The site on the SRCR domain-containing protein of Holothuria leucospilota posed a problem of mixed chemistry. Its strands and loops placed aromatic rings, which favor burial, beside polar and charged groups, which need water or hydrogen-bonding partners. A binder had to accommodate both on one surface.

The target sequence was: MSHVLTLSIISVISVDSGSVIQDVRLVNGTSQSSGRIEVLHKGEWGTVCEDGWNLTDSNVVCRQLGYPTALETYRHAFFGEGSGFIWSNELQCIGNESFLSECKQDESRDPVCNHQQDVGVRCGSKRINVC

The 94-residue minibinder began as: MEKLSNEEIADLFDVAQYQVIEKLYEKGEKNAIEKAAKISIEMLKTFVKLYNSGELEGLVDKELVLKMLEVAKNYPSLKEYKDIIESMIKEVSQ

Predicted complex (target, then binder):
């Protein structure tokens, strides 16, 4: 009978407790280096609210994805409205972080957002060799 | 002559569209994305007209104009104008 509890724990699905932000992606952009910012939190993809989001935070997103820097932050769901949860905690990225999870978070305020406020980014592209 | 890739042209559309959308948002426009798209189509029509009349000779070539129209045809907020853009492509091609 105790094996039921043991089986639940041993399922070895290492469900990460979902620290802050586990991953990031760009969705519905005009190129691979642009799009709506989506973040993975507690195993689910969600969007990011424009309130409190700035170019410094976008720089970290672009760096995490392998681009040198962010060129522009796009508000008003420019790349379309996403779905799911909306990340609205203010990040206090310094700008040299390699991952969004390294940025300090301001948990003192959690503004009410909707998907018309989903933020996007355009990252810098790599140099194109011209022969 | 410098050659722009399709991705570079799409980035320029992003920049231009967003600048218009931001200004419309500041004025309280609720249909900013749709209005910016309509403005872009009118600007493309004017650009093609100027090219076909020869007034842009020496400034842009046929290849660039066609590339811009091809990128515009597949640009998300302009997709409902696909038939108009295809008509402009035909005009420039001949």
């Amino acid at each position: 009978m105790s094996h039921v509890l043991t089986l639940s724990i041993i399922s070895v699905i290492s469900v990460d407790s979902g620290s802050v932000i586990q991953d990031v992606r760009l969705v519905n952009g005009t190129s691979q280096s642009s799009g709506r910012i989506e973040v993975l939190h507690k195993g689910e993809w969600g969007t990011v609210c424009e309130d409190g989001w700035n170019l410094t935070d976008s720089n970290v997103v672009c760096r995490q994805l392998g681009y040198p820097t962010a060129l522009e932050t796009y508000r008003h769901a420019f790349f379309g409205e996403g779905s799911g949860f909306i990340w609205s905690n203010e990040l206090q990225c310094i700008g040299n972080e390699s991952f969004l999870s390294e940025c300090k978070q301001d948990e003192s305020r959690d503004p009410v957002c909707n998907h018309q406020q989903d933020v996007g980014v355009r990252c810098g592209s790599k140099r194109i060799n011209v022969c | 002559m410098e050659k722009l890739s399709n991705e570079e042209i799409a980035d320029l559309f992003d920049v231009a569209q967003y600048q218009v959308i931001e200004k419309l948002y500041e004025k309280g426009e609720k249909n900013a994305i749709e209005k910016a798209a309509k403005i872009s189509i009118e600007m493309l029509k004017t650009f093609v007209k100027l090219y076909n009349s020869g007034e842009l000779e020496g400034l842009v070539d046929k290849e660039l104009v066609l590339k811009m129209l091809e990128v515009a045809k597949n640009y998300p907020s302009l997709k409902e104008y696909k038939d108009i853009i295809e008509s402009m492509i035909k005009e420039v091609s001949q």

All structures were modeled, so every effect on binding described here is a prediction and not a measurement.

In the starting model, the binder's first helix supplied most of the interface. Its Asp11 lay against target Arg122, while Asp14 hydrogen-bonded to target Thr30 and touched Phe78 and Phe79. Binder Gln17, Tyr18 and Ile21 gathered around target Phe78, with Tyr18 also reaching Tyr74 and Arg75. Farther along, binder Glu22 and Tyr25 met target His76, and Tyr75, in a binder loop, rested on target Thr30. All mutations were made in the binder, and each mutant was compared with the parent sequence, meaning the best design up to that point.

The mutant carrying E22T and Y25S ranked far worse than the parent sequence. Glu22 had hydrogen-bonded to target His76, and Tyr25 had packed against the same residue. Threonine and serine are probably too short to do either job from the helix, although the mutant could not be placed reliably on the target and its contacts remained unknown.

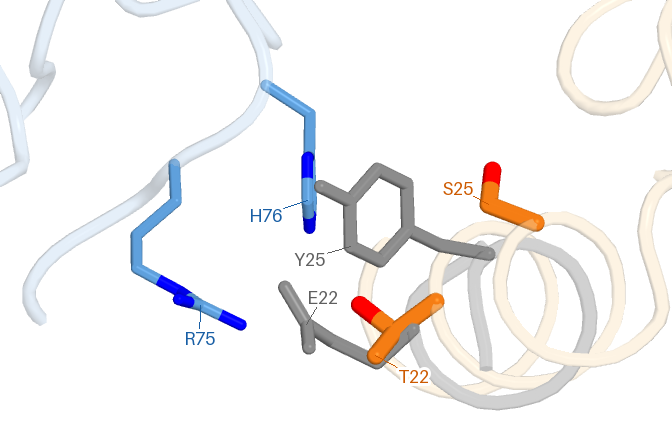
Binder mutations E22T and Y25S are shown near target Arg75 and His76, with old side chains in gray, new ones in orange and target residues in blue. Each close-up shows one of several predicted models, with close polar atoms joined by dashes; some don't hold up in repeat predictions, and the text doesn't count them.

Together, D14Y, Y18F and E22R were predicted to weaken binding greatly, and no dependable complex emerged. Each replaced a hydrogen-bonding residue of the first helix: Asp14 had bonded to target Thr30, Tyr18 to the backbone of target Arg75, and Glu22 to target His76. Phenylalanine lacks the tyrosine hydroxyl, and neither tyrosine nor arginine mimics a carboxylate, so lost polar pairing was a plausible cause.

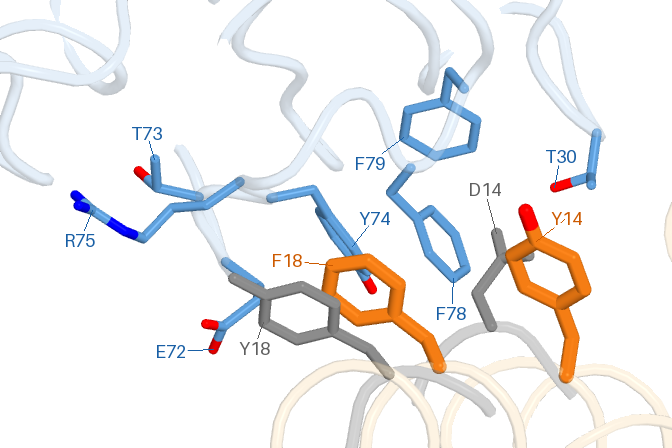
Y18F and D14Y are shown among target Thr30, Tyr74, Arg75, Phe78 and Phe79, with the mutant laid onto the parent's pose.

Combining Q17P, E22R and Y75F also gave a much worse ranking. In the parent sequence, these positions had contacted target Phe78, His76 and Thr30, respectively, but the mutant's binding mode was uncertain. Proline cannot donate a backbone hydrogen bond and may have distorted the first helix, while arginine would have brought positive charge near target Arg75. Any effect of removing the loop tyrosine's hydroxyl could not be separated from these.

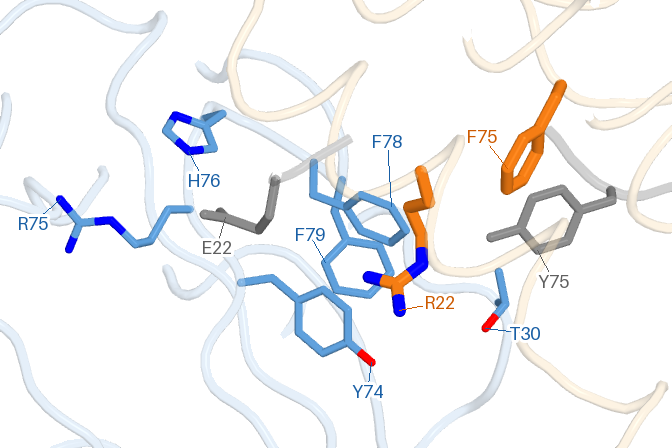
Y75F and E22R are superimposed on the parent's pose near target Thr30, Arg75, His76 and Phe78.

A10V, Y18G and Y25W were jointly predicted to diminish binding. Ala10 had only grazed target Thr30 and Tyr25 had leaned on target His76, whereas Tyr18 had spanned target Tyr74, Arg75 and Phe78. Glycine would leave that broad patch uncovered and is also a poor helix former. With no reliable model of the complex, it was unclear whether the larger valine and tryptophan offset or added to the loss.

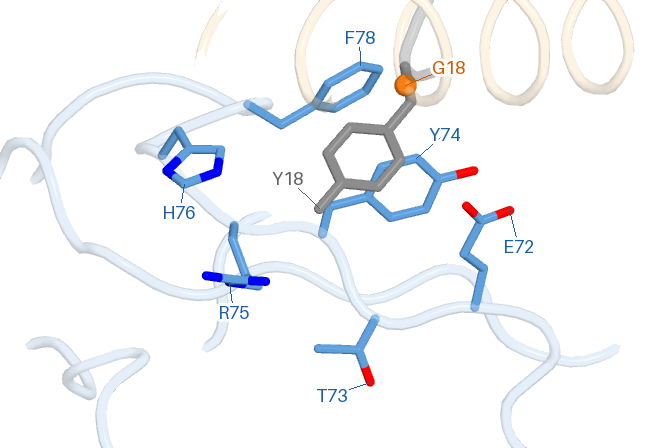
Y18G is shown with target Glu72, Tyr74, Arg75, His76 and Phe78.

The E8S and E22V mutant ranked worse and had no well-defined position on the target. Both mutations lay in the first helix, where Glu8 had made no consistent target contact. The likelier explanation therefore lay at position 22, since valine cannot replace the glutamate's hydrogen bond to target His76. Both new residues also favor helices less than glutamate does.

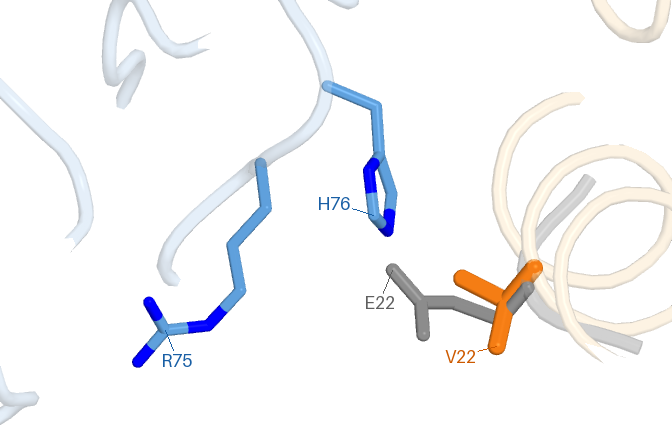
E22V is shown beside target Arg75 and His76.

A large predicted weakening of binding followed E8I, D14V and Y18R. Position 8 had been outside the interface, but valine removed the carboxylate that had bonded to target Thr30. Arginine replaced the ring that had covered target Tyr74 and Phe78 with a flexible cation, which target Arg75 might repel. These were inferences from the parent's contacts, since the mutant's own could not be assigned.

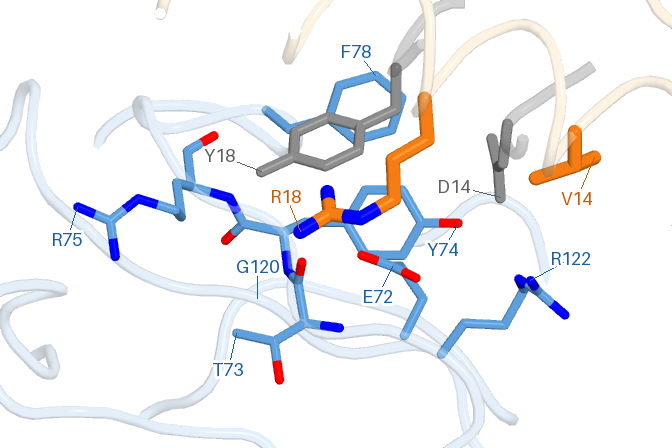
Y18R and D14V are overlaid on the parent's pose with target Tyr74, Arg75, Phe78 and Arg122.

With D14Y and Y18I, the binder ranked far worse and lacked a trustworthy docked structure. A tyrosine may have been too bulky for the space Asp14 had occupied among target Thr30, Phe78 and Phe79. Isoleucine kept position 18 hydrophobic, but offered neither a flat ring nor a hydroxyl for the backbone of target Arg75.

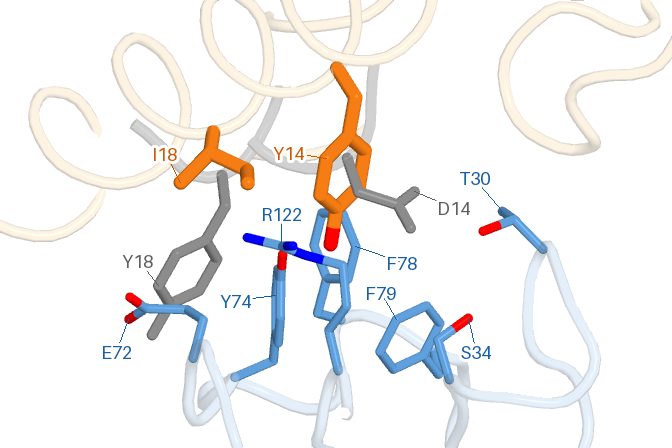
D14Y and Y18I are placed on the parent's pose near target Thr30, Tyr74, Phe78 and Phe79.

Pairing D11E with D14P was predicted to weaken binding. Glutamate preserved the negative charge that had sat next to target Arg122, adding only a methylene group. Proline was the more drastic change, removing the side chain bonded to target Thr30 and possibly bending the helix. The bound arrangement was unresolved, however, and neither mutation was tested alone.

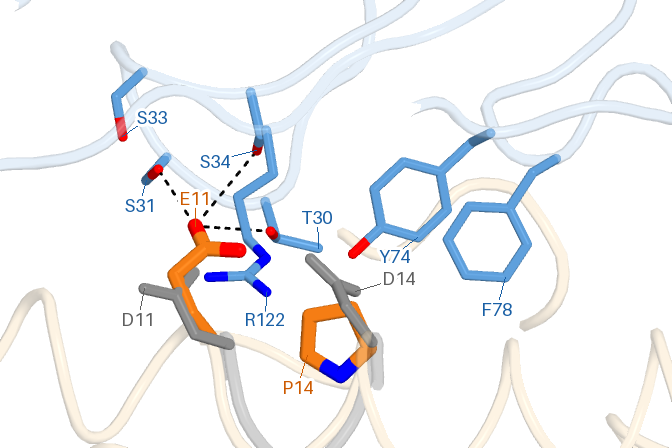
D14P and D11E are shown with target Thr30, Ser31, Tyr74, Phe78 and Arg122.

The combination of A10I, Y25H and Y75Q ranked worse, again without a credible binding geometry. Isoleucine added bulk where Ala10 had skimmed target Thr30, histidine offered target His76 a smaller, more polar ring, and glutamine removed the loop aromatic that had rested on Thr30. Packing could thus have suffered at either end of the site.

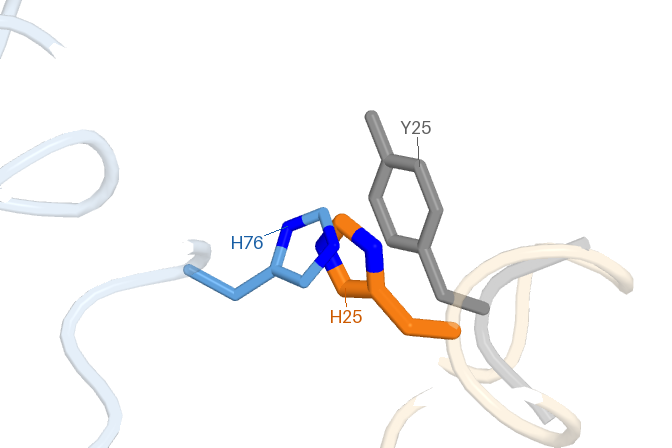
Y25H is shown next to target His76, with the mutant aligned to the parent's pose.

Binding was predicted to diminish with D14G and E22L. The parent's carboxylates had bonded to target Thr30 and His76 from points about two helical turns apart, and neither replacement could supply a side-chain hydrogen bond. The mutant's placement was uncertain, but the result fitted the idea that these polar contacts helped align the helix.

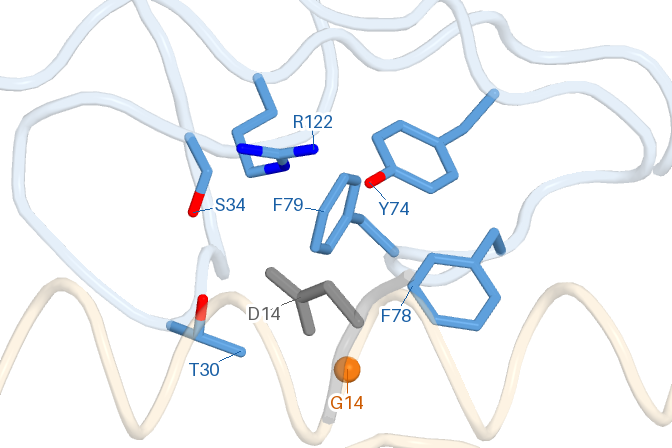
D14G is shown amid target Thr30, Ser34, Tyr74, Phe78 and Phe79.

N6K and V15I left the ranking essentially unchanged. Position 6 had no persistent target contact as either asparagine or lysine. Val15 had only brushed target Tyr74 and Arg122, and isoleucine, one carbon larger, packed against Arg122, whose long side chain offers some nonpolar surface. That closer fit brought no net advantage in this pairing, and the starting design remained the parent sequence.

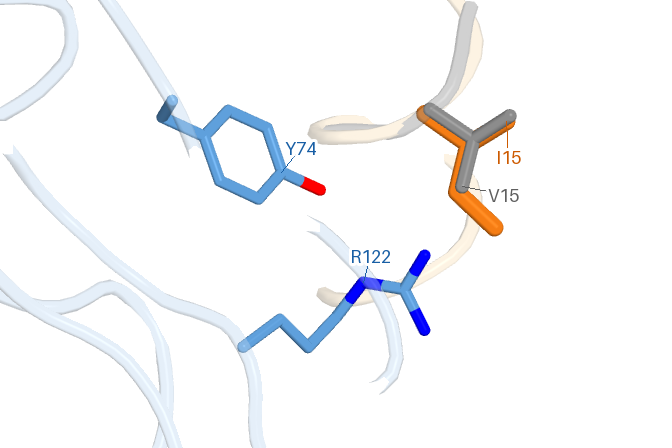
V15I is shown with target Tyr74 and Arg122.

The E7K, Y18E and Y25M mutant was predicted to diminish binding sharply, and its interface could not be modeled with confidence. Glu7 had been a marginal neighbor of target Ser31, while the tyrosines had presented rings to target Tyr74, His76 and Phe78. Glutamate at position 18 would be costly to bury against the aromatic patch, and flexible methionine may have matched His76 less well than a ring.

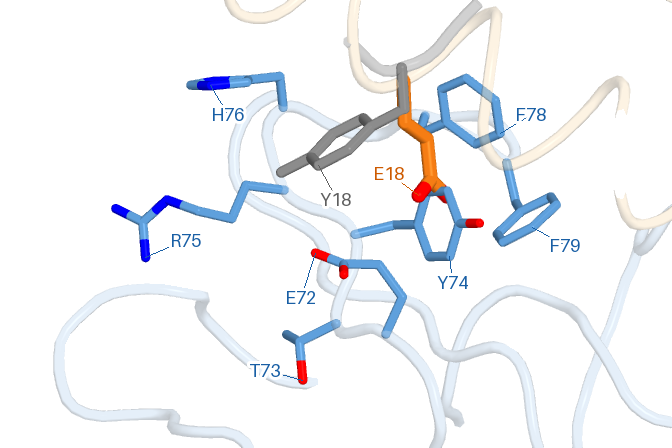
Y18E is superimposed on the parent's pose beside target Glu72, Tyr74, Arg75 and Phe78.

V15I together with I33T ranked better, and this mutant became the parent sequence. Ile15 again packed against target Arg122. In the second helix, Ile33 had made glancing contact with target His76, whereas the smaller, more polar threonine made no regular contact. Because V15I had given no net gain alongside N6K, either I33T contributed here or N6K had masked a benefit. The contacts did not distinguish these possibilities.

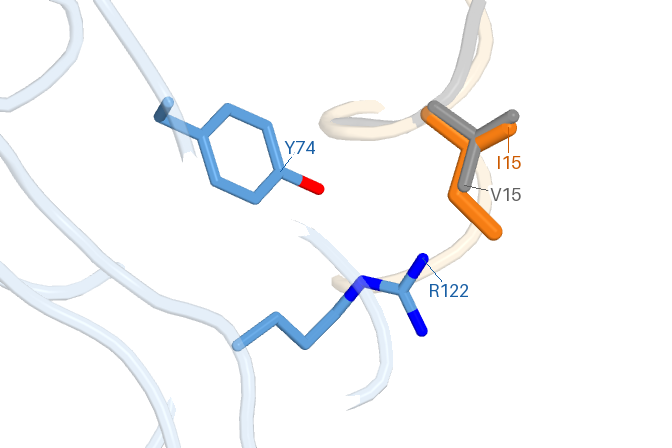
Target Tyr74 and Arg122 are drawn around the binder's V15I mutation.

On this background, D14S and Y18F were predicted to weaken binding. Phe18 retained the tyrosine's packing against target Glu72, Tyr74, Arg75 and Phe78 but lost its hydrogen bond to the Arg75 backbone. Ser14 touched target Tyr74 and Phe78, giving up the bond to Thr30 and the contact with Phe79. A hydrogen bond between binder Asp11 and target Ser31 also disappeared. Keeping the ring's packing was apparently insufficient when the surrounding polar contacts were lost.

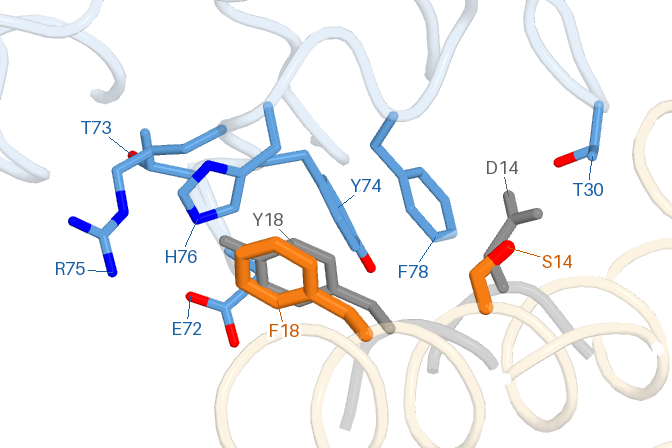
Y18F and D14S are shown with target Thr30, Glu72, Tyr74, Arg75 and Phe78.

Introducing E8P, Y18L and Y25A produced a far worse ranking and no convincing complex. Leucine could not reproduce the bond from Tyr18 to the backbone of target Arg75, and alanine removed the ring that had met target His76. Although position 8 had not engaged the target, a proline there may also have disturbed the first helix.

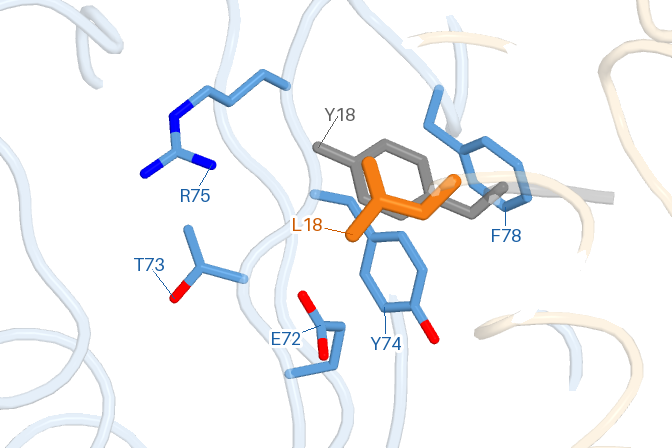
Y18L is shown near target Glu72, Tyr74, Arg75 and Phe78.

The set of I9V, I41V and Y75H was predicted to strengthen binding and was carried forward. Positions 9 and 41, in the first and second helices, had no sustained target contact before or after. In the binder loop, His75 kept the tyrosine's contact with target Thr30 and added Phe78, while binder Pro76 came to rest on target Phe79. The smaller ring may have let the loop settle closer to the phenylalanines, though the valines could have helped by adjusting the binder's own packing. The gain came despite loss of the bond between binder Asp11 and target Ser31.

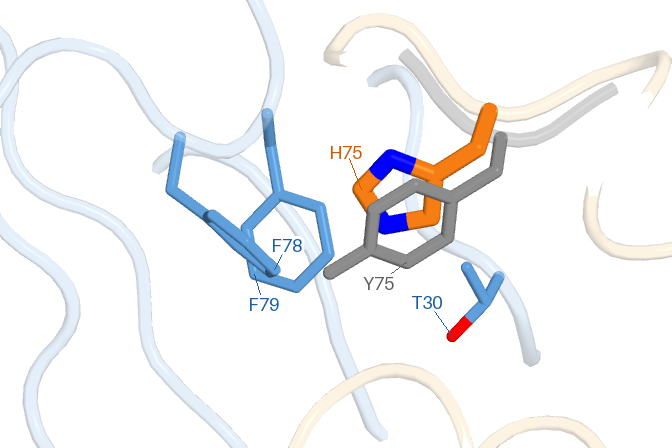
Y75H is shown with target Thr30, Phe78 and Phe79, with the old binder laid onto the new pose.

S40G and E57K were predicted to boost binding, and both entered the parent sequence. Neither position 40, in the second helix, nor position 57, in a loop, steadily touched the target in either design. New packing nevertheless appeared elsewhere: binder Ile21 reached target His76, binder Pro76 met target Gly80, and binder Ser77 met target Phe78. A small rearrangement within the binder might have allowed this, but the contacts did not reveal how, or which mutation was responsible.

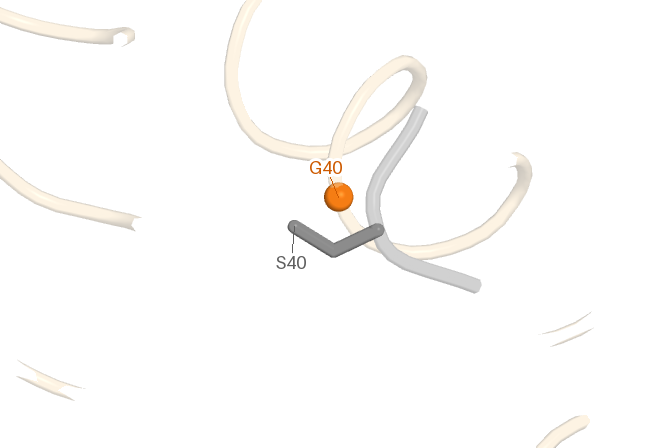
S40G is shown within the binder, with no target residue close enough to be drawn.

The mutant bearing E7D and Q17I ranked worse and was not retained. Asp7 still touched target Ser31, and Ile17 still touched target Phe78. Elsewhere, binder Asp11 regained its bond to Ser31, and binder Ser77 exchanged packing on Phe78 for a hydrogen bond to its backbone. Meanwhile, binder Asp14 and Ile21 lost contact with target Tyr74 and His76, respectively. Branched isoleucine or the shorter acid may have shifted the helix, costing more in packing than the new bonds returned.

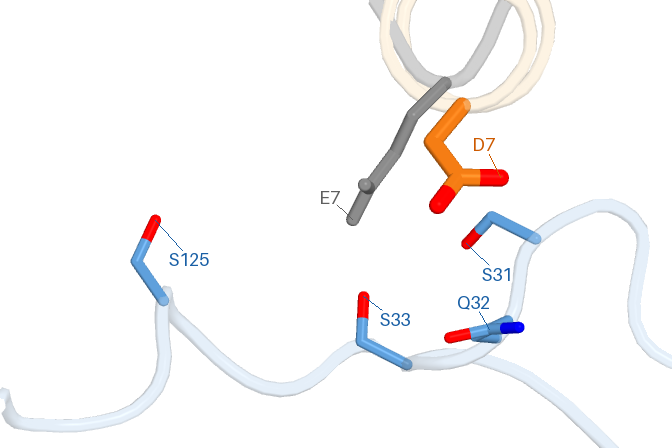
E7D is shown beside target Ser31, Gln32, Ser33 and Ser125.

The best design overall carried I9V, V15I, I33T, S40G, I41V, E57K and Y75H. It ranked far better than the starting design, and its interface was predicted with confidence.

Its sequence was: MEKLSNEEVADLFDIAQYQVIEKLYEKGEKNATEKAAKIGVEMLKTFVKLYNSGELKGLVDKELVLKMLEVAKNHPSLKEYKDIIESMIKEVSQ

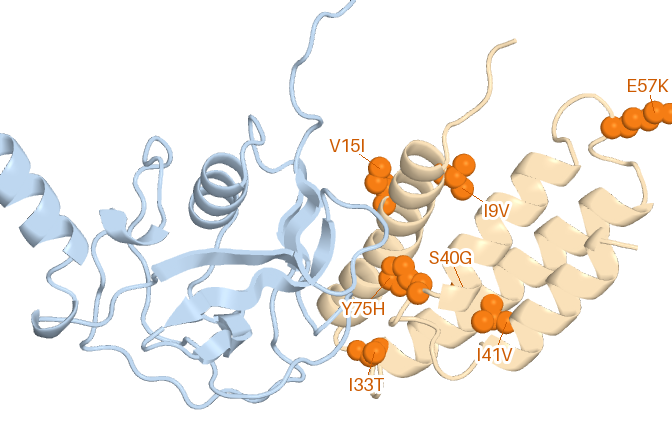
The whole final complex is shown with the target in pale blue, the binder in pale orange and the side chains that differ from the start as orange spheres.

Taken together, the predictions favored a helix that covered the target's aromatic patch while pairing with the polar groups around it. At its center were a short acid at binder position 14, bonded to target Thr30, and a tyrosine at 18, supplying both a ring for target Tyr74 and Phe78 and a hydrogen bond to the Arg75 backbone. Target His76 was best served by glutamate at 22 and tyrosine at 25. Binder Gln17 and Ile21 flanked target Phe78, while an acid at 11 and an aliphatic side chain at 15 met target Arg122. The best design also brought a compact loop of His75, Pro76 and Ser77 against target Phe78, Phe79 and Gly80.

Since mutations were always tested in groups, these individual preferences remained inferences. The predictions disfavored every mutant that replaced binder Asp14, Tyr18, Glu22 or Tyr25, and every one that put proline in the first helix. They favored keeping that hydrogen-bonding and aromatic core intact while extending close packing around its edges.